Student: The target is a cupin domain-containing protein from Thiomicrospira, possibly just one domain of it, and the binder is an antibody Fv.

Target sequence: MARIEVRSDMTEQERIEKRVPHWPVWEKGVSVFPWFYEFEENCYIVEGEAIVMGGGMEPITIKAGDFVTFEEGLTCRWEITQPLKKHYQLG

Starting design: VH: QVQLVQSGAEVKKPGSSVKVSCKASGGNFSTSYISWVRQAPGQGLEWMGGIIPIYDITNYAQKFQGRVTITADESTSTAYMELSSLRSEDTAVYYCARIVVDDGLKKTVVWGQGTTVTVSS VL: QSVLTQPPSVSEAPRQRVTISCSGSSSNIGSRNVNWYQQLPGKAPKLLIYYNNKRASGVSDRFSGSKSGTSASLAISGLQSEDEADYYCAARDGKDLVTVFGGGTQLTVL

Modelled complex:
């Protein structure tokens, strides 16, 4: 079953090495919507907060400073609770 | 129930462009991957590219890079495929296709009905 | 020119079992999941198998898939006349996540 992985301890140096600042940016206001991950997605949360539920897991809160991996094939629901900005990379 | 309805058949001259639409109903359009696949008469399936509408991120088969543009309009739940510099070998049926996950978490693919594009002088 | 290689045709008698092979490389089948599609004459394709061996919604358990190394196989048991169709394997290829198809296999039920 596809899962959601969260790291809250990624350093600035590690983000630079992964080239996170060069990844495209996505922003979304307070909202609720479904998401199907055809591709694995890695993202770094710059601002905001959301609750994500999927993969048979308990709801997961993601927030600024988190690095999140959404596994390929995941069906989930996003509940953005504070306007969110992230860098993301597919694949 | 998810459905994909494509625009009608087109007859085009070499060197021109064609833009095929694919309107989705049902399901979540914006976060779904929409693919475009074509099939020339008597030939196999050929993947052209796809898009994730919410990100406006596309990927294209190398063969079509530079000639194909795939776009999406979230407000109308419609994806588009535009192929430029048409040649006779671009004569084909063009399909859009979309992944759907059912209540049992099983995957399937919904296809549009196909759009015949004929390129002739 | 298809990246994935399939036999052009296979045939087998009703109620028998047939397999259709799909050969690729480490950049596609070797590292990525394989899907299988059925295309009946005059129709759009239909997903049969995804993630190498999972049956799509509404697909009979007569259809099964497998993958080993850089090759994949579709098996159809209890062959029926309505199974006459073209069958395509597909997989993602390379880091760009493009999709490649096999050349297709025409199944005849004799």
């Amino acid at each position: 079953m596809a899962r959601i992985e969260v790291r809250s301890d990624m350093t600035e140096q590690e983000r630079i090495e992964k080239r996170v600042p060069h990844w495209p940016v996505w922003e979304k206001g307070v909202s609720v919507f479904p998401w199907f991950y055809e591709f694995e997605e890695n993202c770094y949360i710059v601002e905001g907060e959301a609750i994500v539920m999927g993969g048979g897991m308990e709801p997961i809160t993601i927030k600024a400073g988190d690095f999140v991996t959404f596994e390929e094939g995941l069906t989930c629901r996003w509940e953005i609770t504070q306007p969110l900005k992230k860098h993301y990379q597919l694949g | 129930q998810v459905q994909l309805v494509q625009s009608g058949a087109e007859v085009k001259k070499p060197g021109s462009s064609v833009k095929v639409s694919c309107k989705a109903s049902g399901g979540n359009f914006s976060t779904s991957y929409i693919s475009w696949v074509r099939q020339a008469p008597g030939q196999g399936l050929e993947w052209m590219g796809g898009i994730i509408p919410i990100y406006d991120i596309t990927n294209y088969a190398q063969k079509f890079q530079g000639r194909v543009t795939i776009t999406a309009d979230e407000s109308t739940s419609t994806a588009y495929m535009e192929l430029s510099s048409l040649r006779s070998e671009d004569t084909a049926v063009y399909y859009c296709a979309r992944i759907v996950v059912d209540d049992g978490l099983k995957k399937t693919v919904v296809w549009g009905q196909g759009t015949t594009v004929t390129v002739s002088s | 020119q298809s990246v994935l290689t399939q036999p052009p045709s296979v045939s087998e008698a009703p109620r028998q079992r047939v397999t259709i092979s799909c050969s690729g490389s480490s950049s596609n089948i070797g590292s990525r999941n394989v899907n299988w599609y059925q295309q009946l004459p005059g129709k759009a394709p239909k997903l049969l198998i995804y993630y190498n061996n999972k049956r799509a919604s509404g697909v009979s358990d007569r259809f099964s898939g497998s993958k080993s190394g850089t090759s994949a196989s579709l098996a159809i048991s209890g062959l029926q006349s309505e199974d006459e169709a073209d069958y395509y394997c597909a997989a993602r290829d390379g880091k760009d996540l493009v999709t490649v198809f096999g050349g297709g296999t025409q199944l005849t039920v004799l």

How does this design sit?

Tutor: Every structure and binding effect here is a prediction, not a measurement. Numbering is sequential along each chain; binder residues carry HC (heavy chain) or LC (light chain), and unprefixed residues are the target's.

HC N28 and HC T31 hydrogen-bond to the backbone of P34. In CDR-H2, HC I54 lies against W26 and W35, while HC Y55 rests among W26, W35 and Y88 and hydrogen-bonds to E41 and K86. CDR-H3 covers F36. HC K107 and LC R92 form salt bridges with E38, and HC Y33, HC I52 and LC L97 surround F39.

Student: What does HC N28I/T31L do in CDR-H1?

Tutor: It gives a predicted gain and becomes the parent sequence. Both hydrogen bonds to P34 disappear: HC I28 rests on that proline, and HC L31 grazes W35. The pose shifts, letting HC S32 meet W35 and bond to the F36 backbone. The new seating may matter more than either side chain.

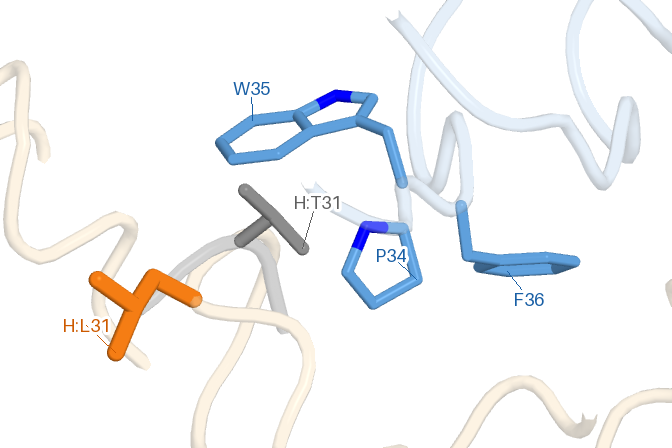
HC T31L near P34, W35 and F36, with the old side chain gray, the new one orange and target residues blue. Dashes in these pictures mark polar contacts in a single prediction; a bond that most other predictions lack is treated as absent in the text.

Student: And HC I54Q/LC R32Y/LC K54F?

Tutor: That is a large predicted loss. HC Q54 trades nonpolar contact with W26 for a backbone hydrogen bond, and LC Y32 cannot keep the arginine's salt bridge to E72. LC position 54 has no lasting contact either way. The first two changes are plausible causes, but neither is isolated.

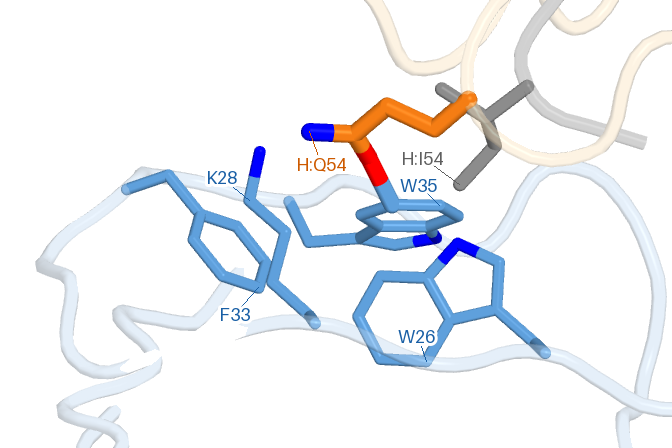
HC I54Q with W26, K28, F33 and W35.

Student: What about the framework substitution LC Y50V?

Tutor: The variant is predicted to bind far more weakly. The tyrosine lies against T75; with valine, no reliable pose emerges. The ring may support the neighboring loops as well as touching the target.

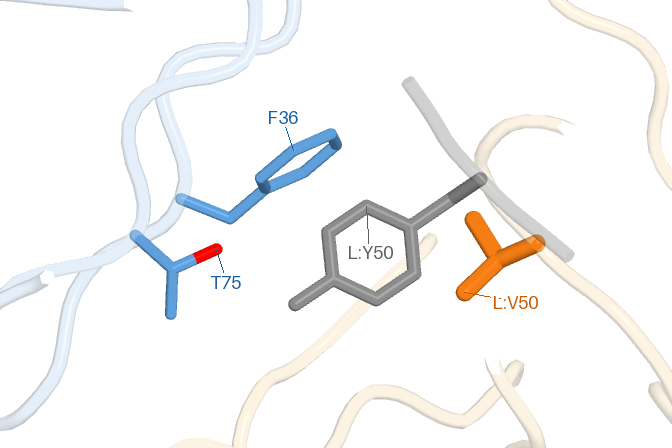
LC Y50V with F36 and T75.

Student: How does HC I28P/HC K107R/LC L97M fare?

Tutor: It is predicted to be deleterious. HC R107 exchanges the lysine's contact with F36 for a salt bridge to E38 and hydrogen bonds to G73 and T75, while LC M97 adds L90. But HC P28 leaves P34, and HC L105 loses M53 and its backbone bond to T75. New polar contacts need not repay what is displaced.

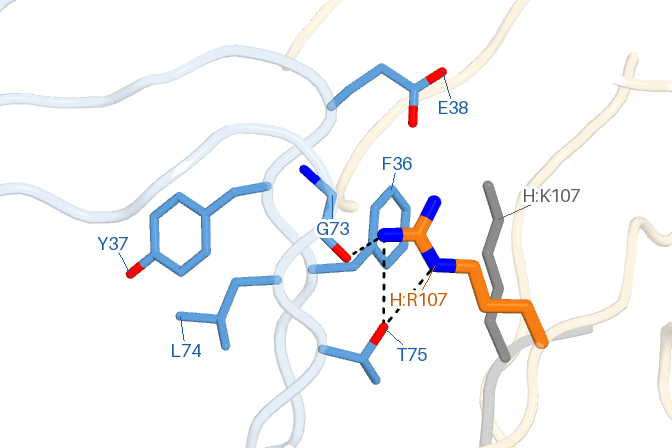
HC K107R with F36, E38, G73 and T75.

Student: What happens with HC Y55F/I99L/K107R?

Tutor: The predicted loss is large, and the complex has no dependable pose. Phenylalanine lacks the hydroxyl that lets HC Y55 bond to E41 and K86. That is a reasonable suspect, though the other substitutions both alter residues lying on F36.

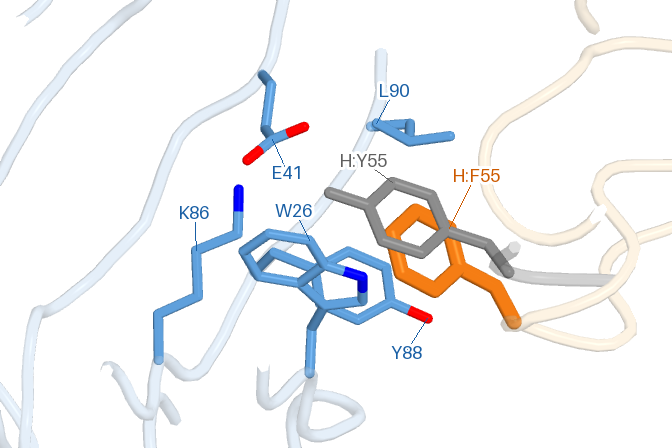
HC Y55F with W26, E41, K86, Y88 and L90.

Student: Does the isomer swap HC L105I matter?

Tutor: It is predicted to weaken binding. This CDR-H3 leucine touches M53, G54 and C76, and its backbone bonds to T75; isoleucine keeps none of that. Branching closer to the backbone may disturb the loop's fit.

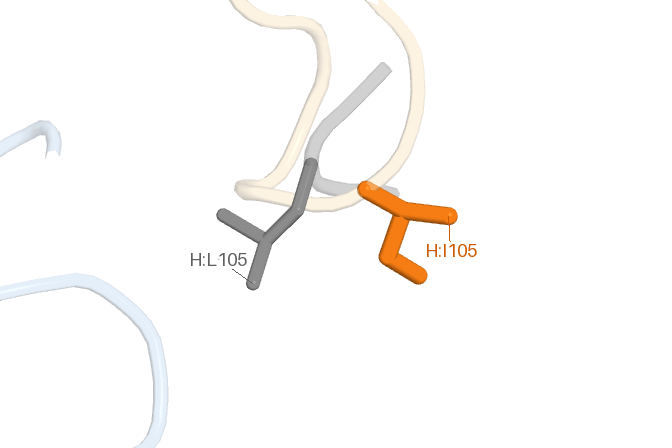
HC L105I, with the old binder laid onto the new pose and no target residue near enough to draw.

Student: What comes of HC Y33N?

Tutor: It is predicted to be beneficial, so the parent sequence now includes it. The tyrosine leans on E38 and F39, whereas asparagine hydrogen-bonds to E38. HC V101 gains contact with F36 as HC S32 loses its hold. A small polar group seems to suit the carboxylate better than a bulky ring.

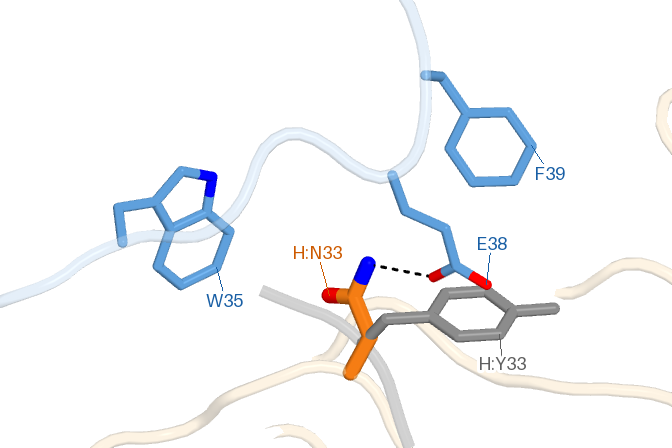
HC Y33N with W35, E38 and F39.

Student: And HC N33L at the same position?

Tutor: It is predicted to be severely damaging. Leucine still touches E38 but cannot hydrogen-bond to it, and new light-chain bonds to E72 do not compensate. Covering a charge with a nonpolar group is probably costly, which fits asparagine's advantage over tyrosine too.

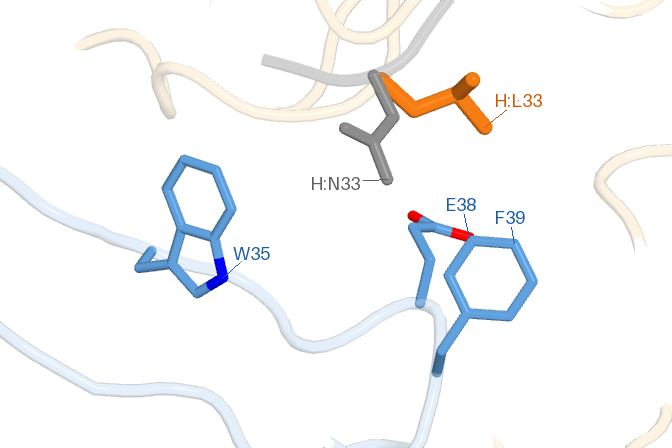
HC N33L with W35, E38 and F39.

Student: What about HC I54M?

Tutor: It is predicted to be neutral, and the parent sequence stays. Isoleucine now touches only W35, while the longer methionine also reaches W26, without apparent benefit.

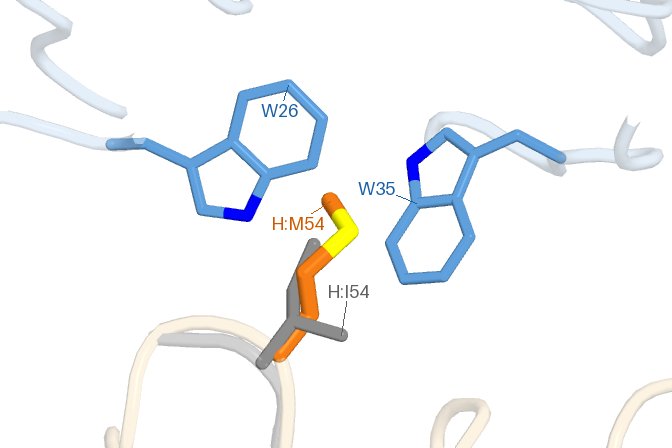
HC I54M with W26 and W35.

Student: How does HC L105G/LC R92S/LC L97V do?

Tutor: Binding is predicted to be much weaker. HC G105 gives up M53, C76, R77 and the bond to T75. LC S92 loses the E38 salt bridge and only brushes F39, though LC V97 still touches that ring. The pose shifts, perhaps because separate supports shrink together.

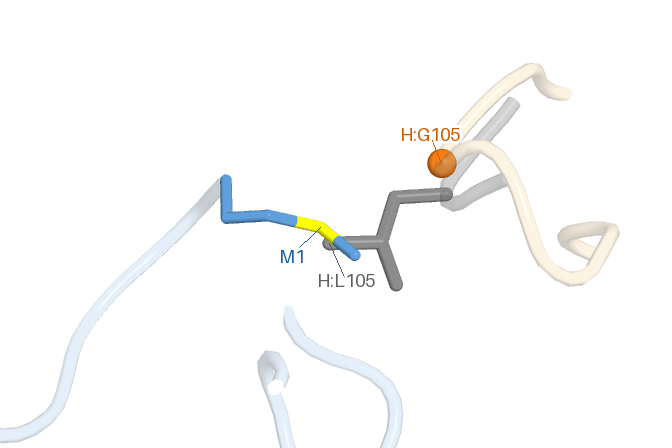
HC L105G near M1, with the old binder laid onto the new pose.

Student: And HC S32F/HC Y55M/LC K54F?

Tutor: This brings a large predicted loss. HC F32 spreads across P34, W35 and F36, and LC F54 keeps contact with M1. HC M55, however, holds only Y88, losing W26, L90 and the bonds to E41 and K86. Removing the tyrosine is the likeliest cause.

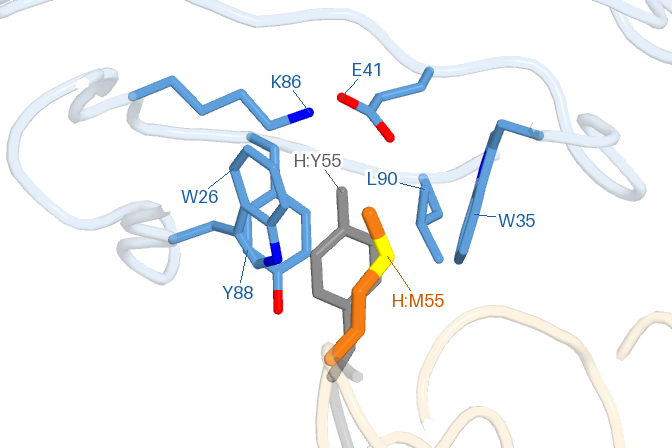
HC Y55M with W26, E41, K86, Y88 and L90.

Student: What does HC I28L/L31S/Y55R give?

Tutor: It is predicted to be strongly deleterious, with no trustworthy pose. HC I28 and HC L31 hardly engage the target in the parent sequence, so suspicion falls on HC position 55. Arginine could pair with E41, but might repel K86 and fit the aromatic surroundings poorly.

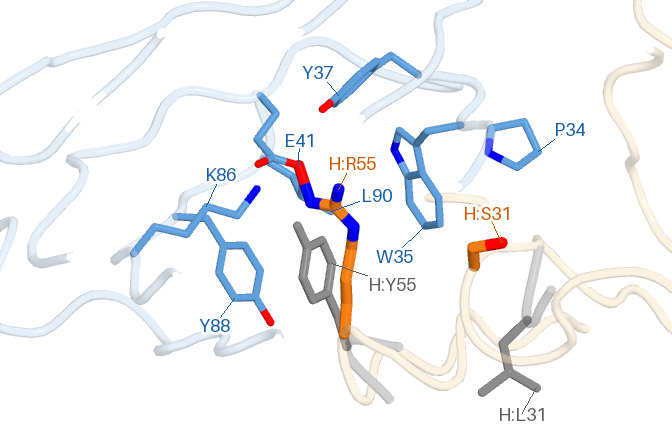
HC Y55R and HC L31S with P34, W35, E41, K86 and Y88.

Student: What about HC S35N/LC Y50D/LC Y51F?

Tutor: That variant is predicted to bind more weakly. HC position 35 stays out of contact, LC D50 loses the tyrosine's faint touch on F36 and T75, and LC F51 trades M1 and A2 for F36. HC L105 also loses its bond to T75. The blame cannot be divided.

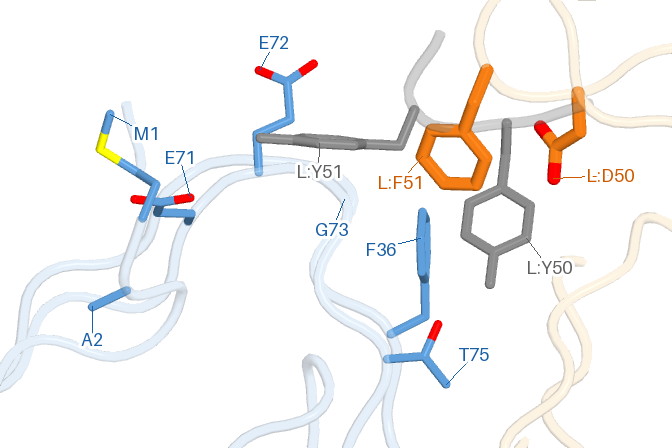
LC Y51F and LC Y50D with M1, A2, F36, G73 and T75.

Student: And HC N33T/N59T/V101I?

Tutor: The result is a predicted loss. HC T33 keeps a hydrogen bond to E38, HC I101 adds W35, and HC T59 drops only a marginal contact with F39. Elsewhere, HC I57 leaves L90 and LC Y51 leaves M1 and A2, but the contacts offer no clear explanation.

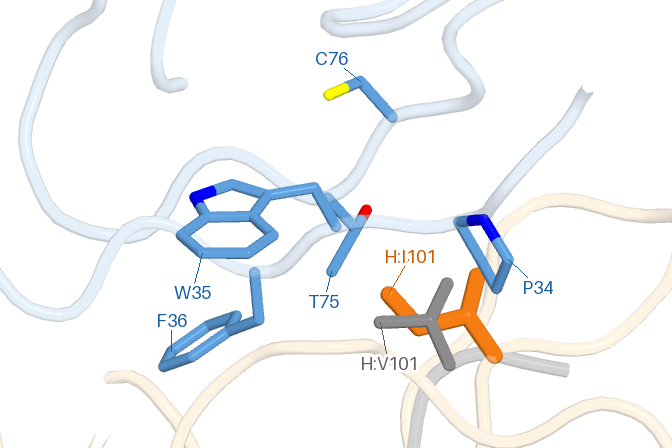
HC V101I with P34, W35, F36 and T75.

Student: How about HC N33T/LC N33K/LC K54L?

Tutor: It is predicted to be very damaging. HC T33 again bonds to E38. LC K33 only skims E72, forming no salt bridge, and LC L54 loses M1, as does LC Y51. These modest changes do not readily explain so large a drop.

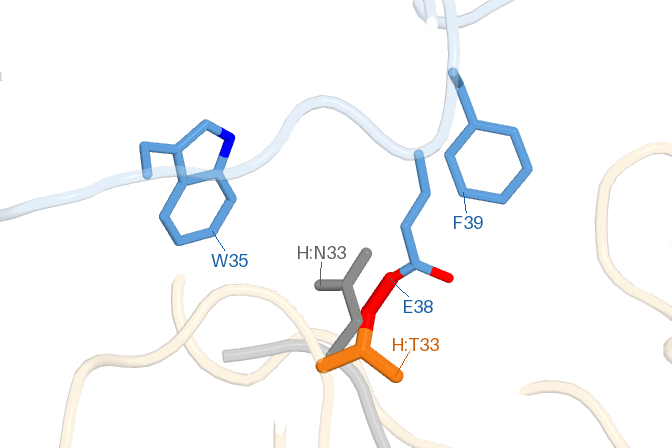
HC N33T with W35, E38 and F39.

Student: What happens with HC I54M/HC V100F/LC R92N?

Tutor: It is predicted to bind more tightly and becomes the parent sequence. LC N92 replaces the E38 salt bridge with hydrogen bonds to the E38 backbone and to E72, while still touching F39. HC M54 reaches W26, but is predicted to be neutral alone. HC F100, like the valine, makes no lasting contact. The asparagine is an attractive explanation, though the phenylalanine could act by shaping CDR-H3.

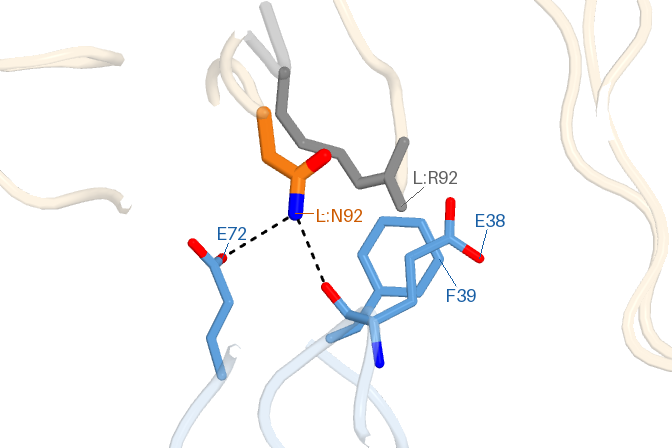
LC R92N with E38, F39 and E72.

Student: And LC L97F?

Tutor: It is predicted to be tolerated, with no real change, and is not kept. Phenylalanine retains F39 and L90 and adds G91, but LC N33 loses hydrogen bonds to E72, possibly offsetting the extra contact.

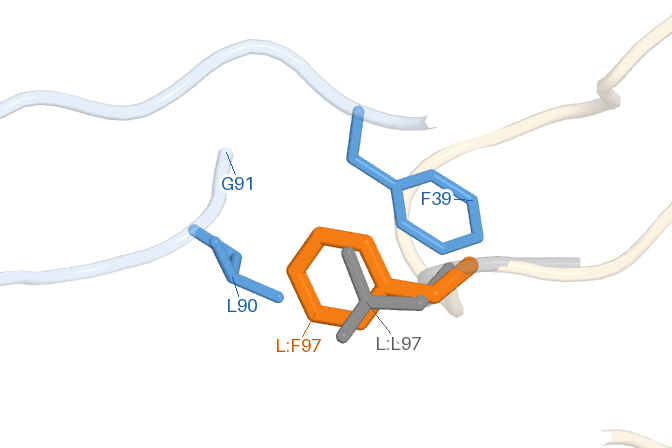
LC L97F with F39, L90 and G91.

Student: What does HC I99R do?

Tutor: It produces a predicted loss. Arginine forms a salt bridge with E38 but abandons the isoleucine's contact with F36. Nonpolar cover for that ring appears worth more than another partner for the glutamate.

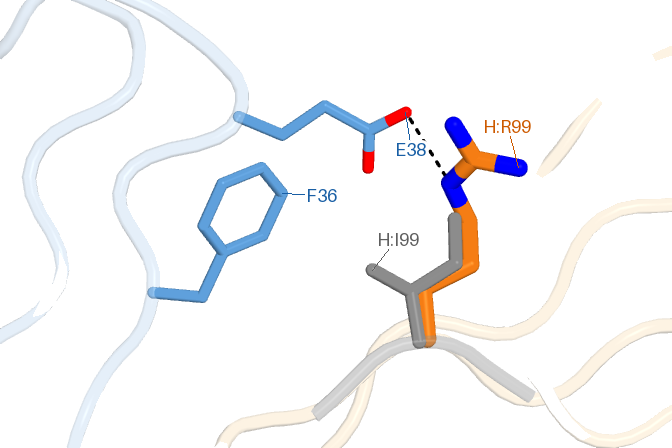
HC I99R with F36 and E38.

Student: Which design is best overall?

Tutor: The one carrying HC N28I/T31L/Y33N/I54M/V100F and LC R92N. It is predicted to bind far more tightly than the start, with a confidently modelled interface.

Final design: VH: QVQLVQSGAEVKKPGSSVKVSCKASGGIFSLSNISWVRQAPGQGLEWMGGIIPMYDITNYAQKFQGRVTITADESTSTAYMELSSLRSEDTAVYYCARIFVDDGLKKTVVWGQGTTVTVSS VL: QSVLTQPPSVSEAPRQRVTISCSGSSSNIGSRNVNWYQQLPGKAPKLLIYYNNKRASGVSDRFSGSKSGTSASLAISGLQSEDEADYYCAANDGKDLVTVFGGGTQLTVL

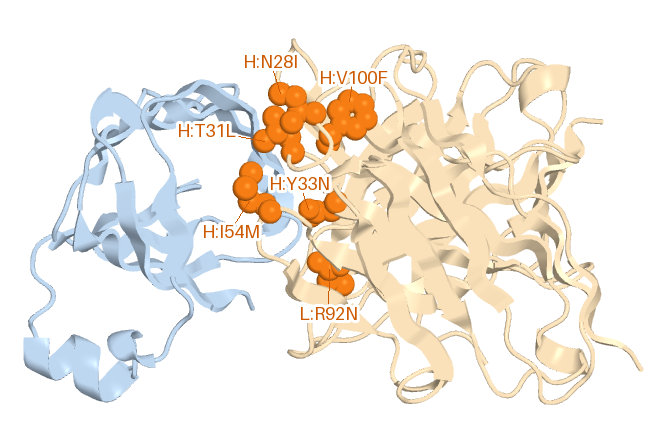
The final complex, with the target pale blue, the binder pale orange and side chains that differ from the start as orange spheres.

Student: So what does this target want from a binder?

Tutor: The predictions favor nonpolar side chains over its exposed rings: HC L31, HC I99 and HC V101 along F33 to F36, isoleucine or methionine at HC 54 beside W35, and leucine or phenylalanine at LC 97 against F39. They favor tyrosine at HC 55, combining ring contacts with bonds to E41 and K86; every variant replacing it fares badly, though always alongside other substitutions. HC L105 and LC Y50 are best retained.

For E38, they favor a small, neutral hydrogen-bonding partner at HC 33 and, less certainly, at LC 92, with asparagine at both in the best design. LC R32 supplies the salt bridge to E72. Avoid leucine at HC 33, and avoid giving up contact with F36 to gain a salt bridge to E38.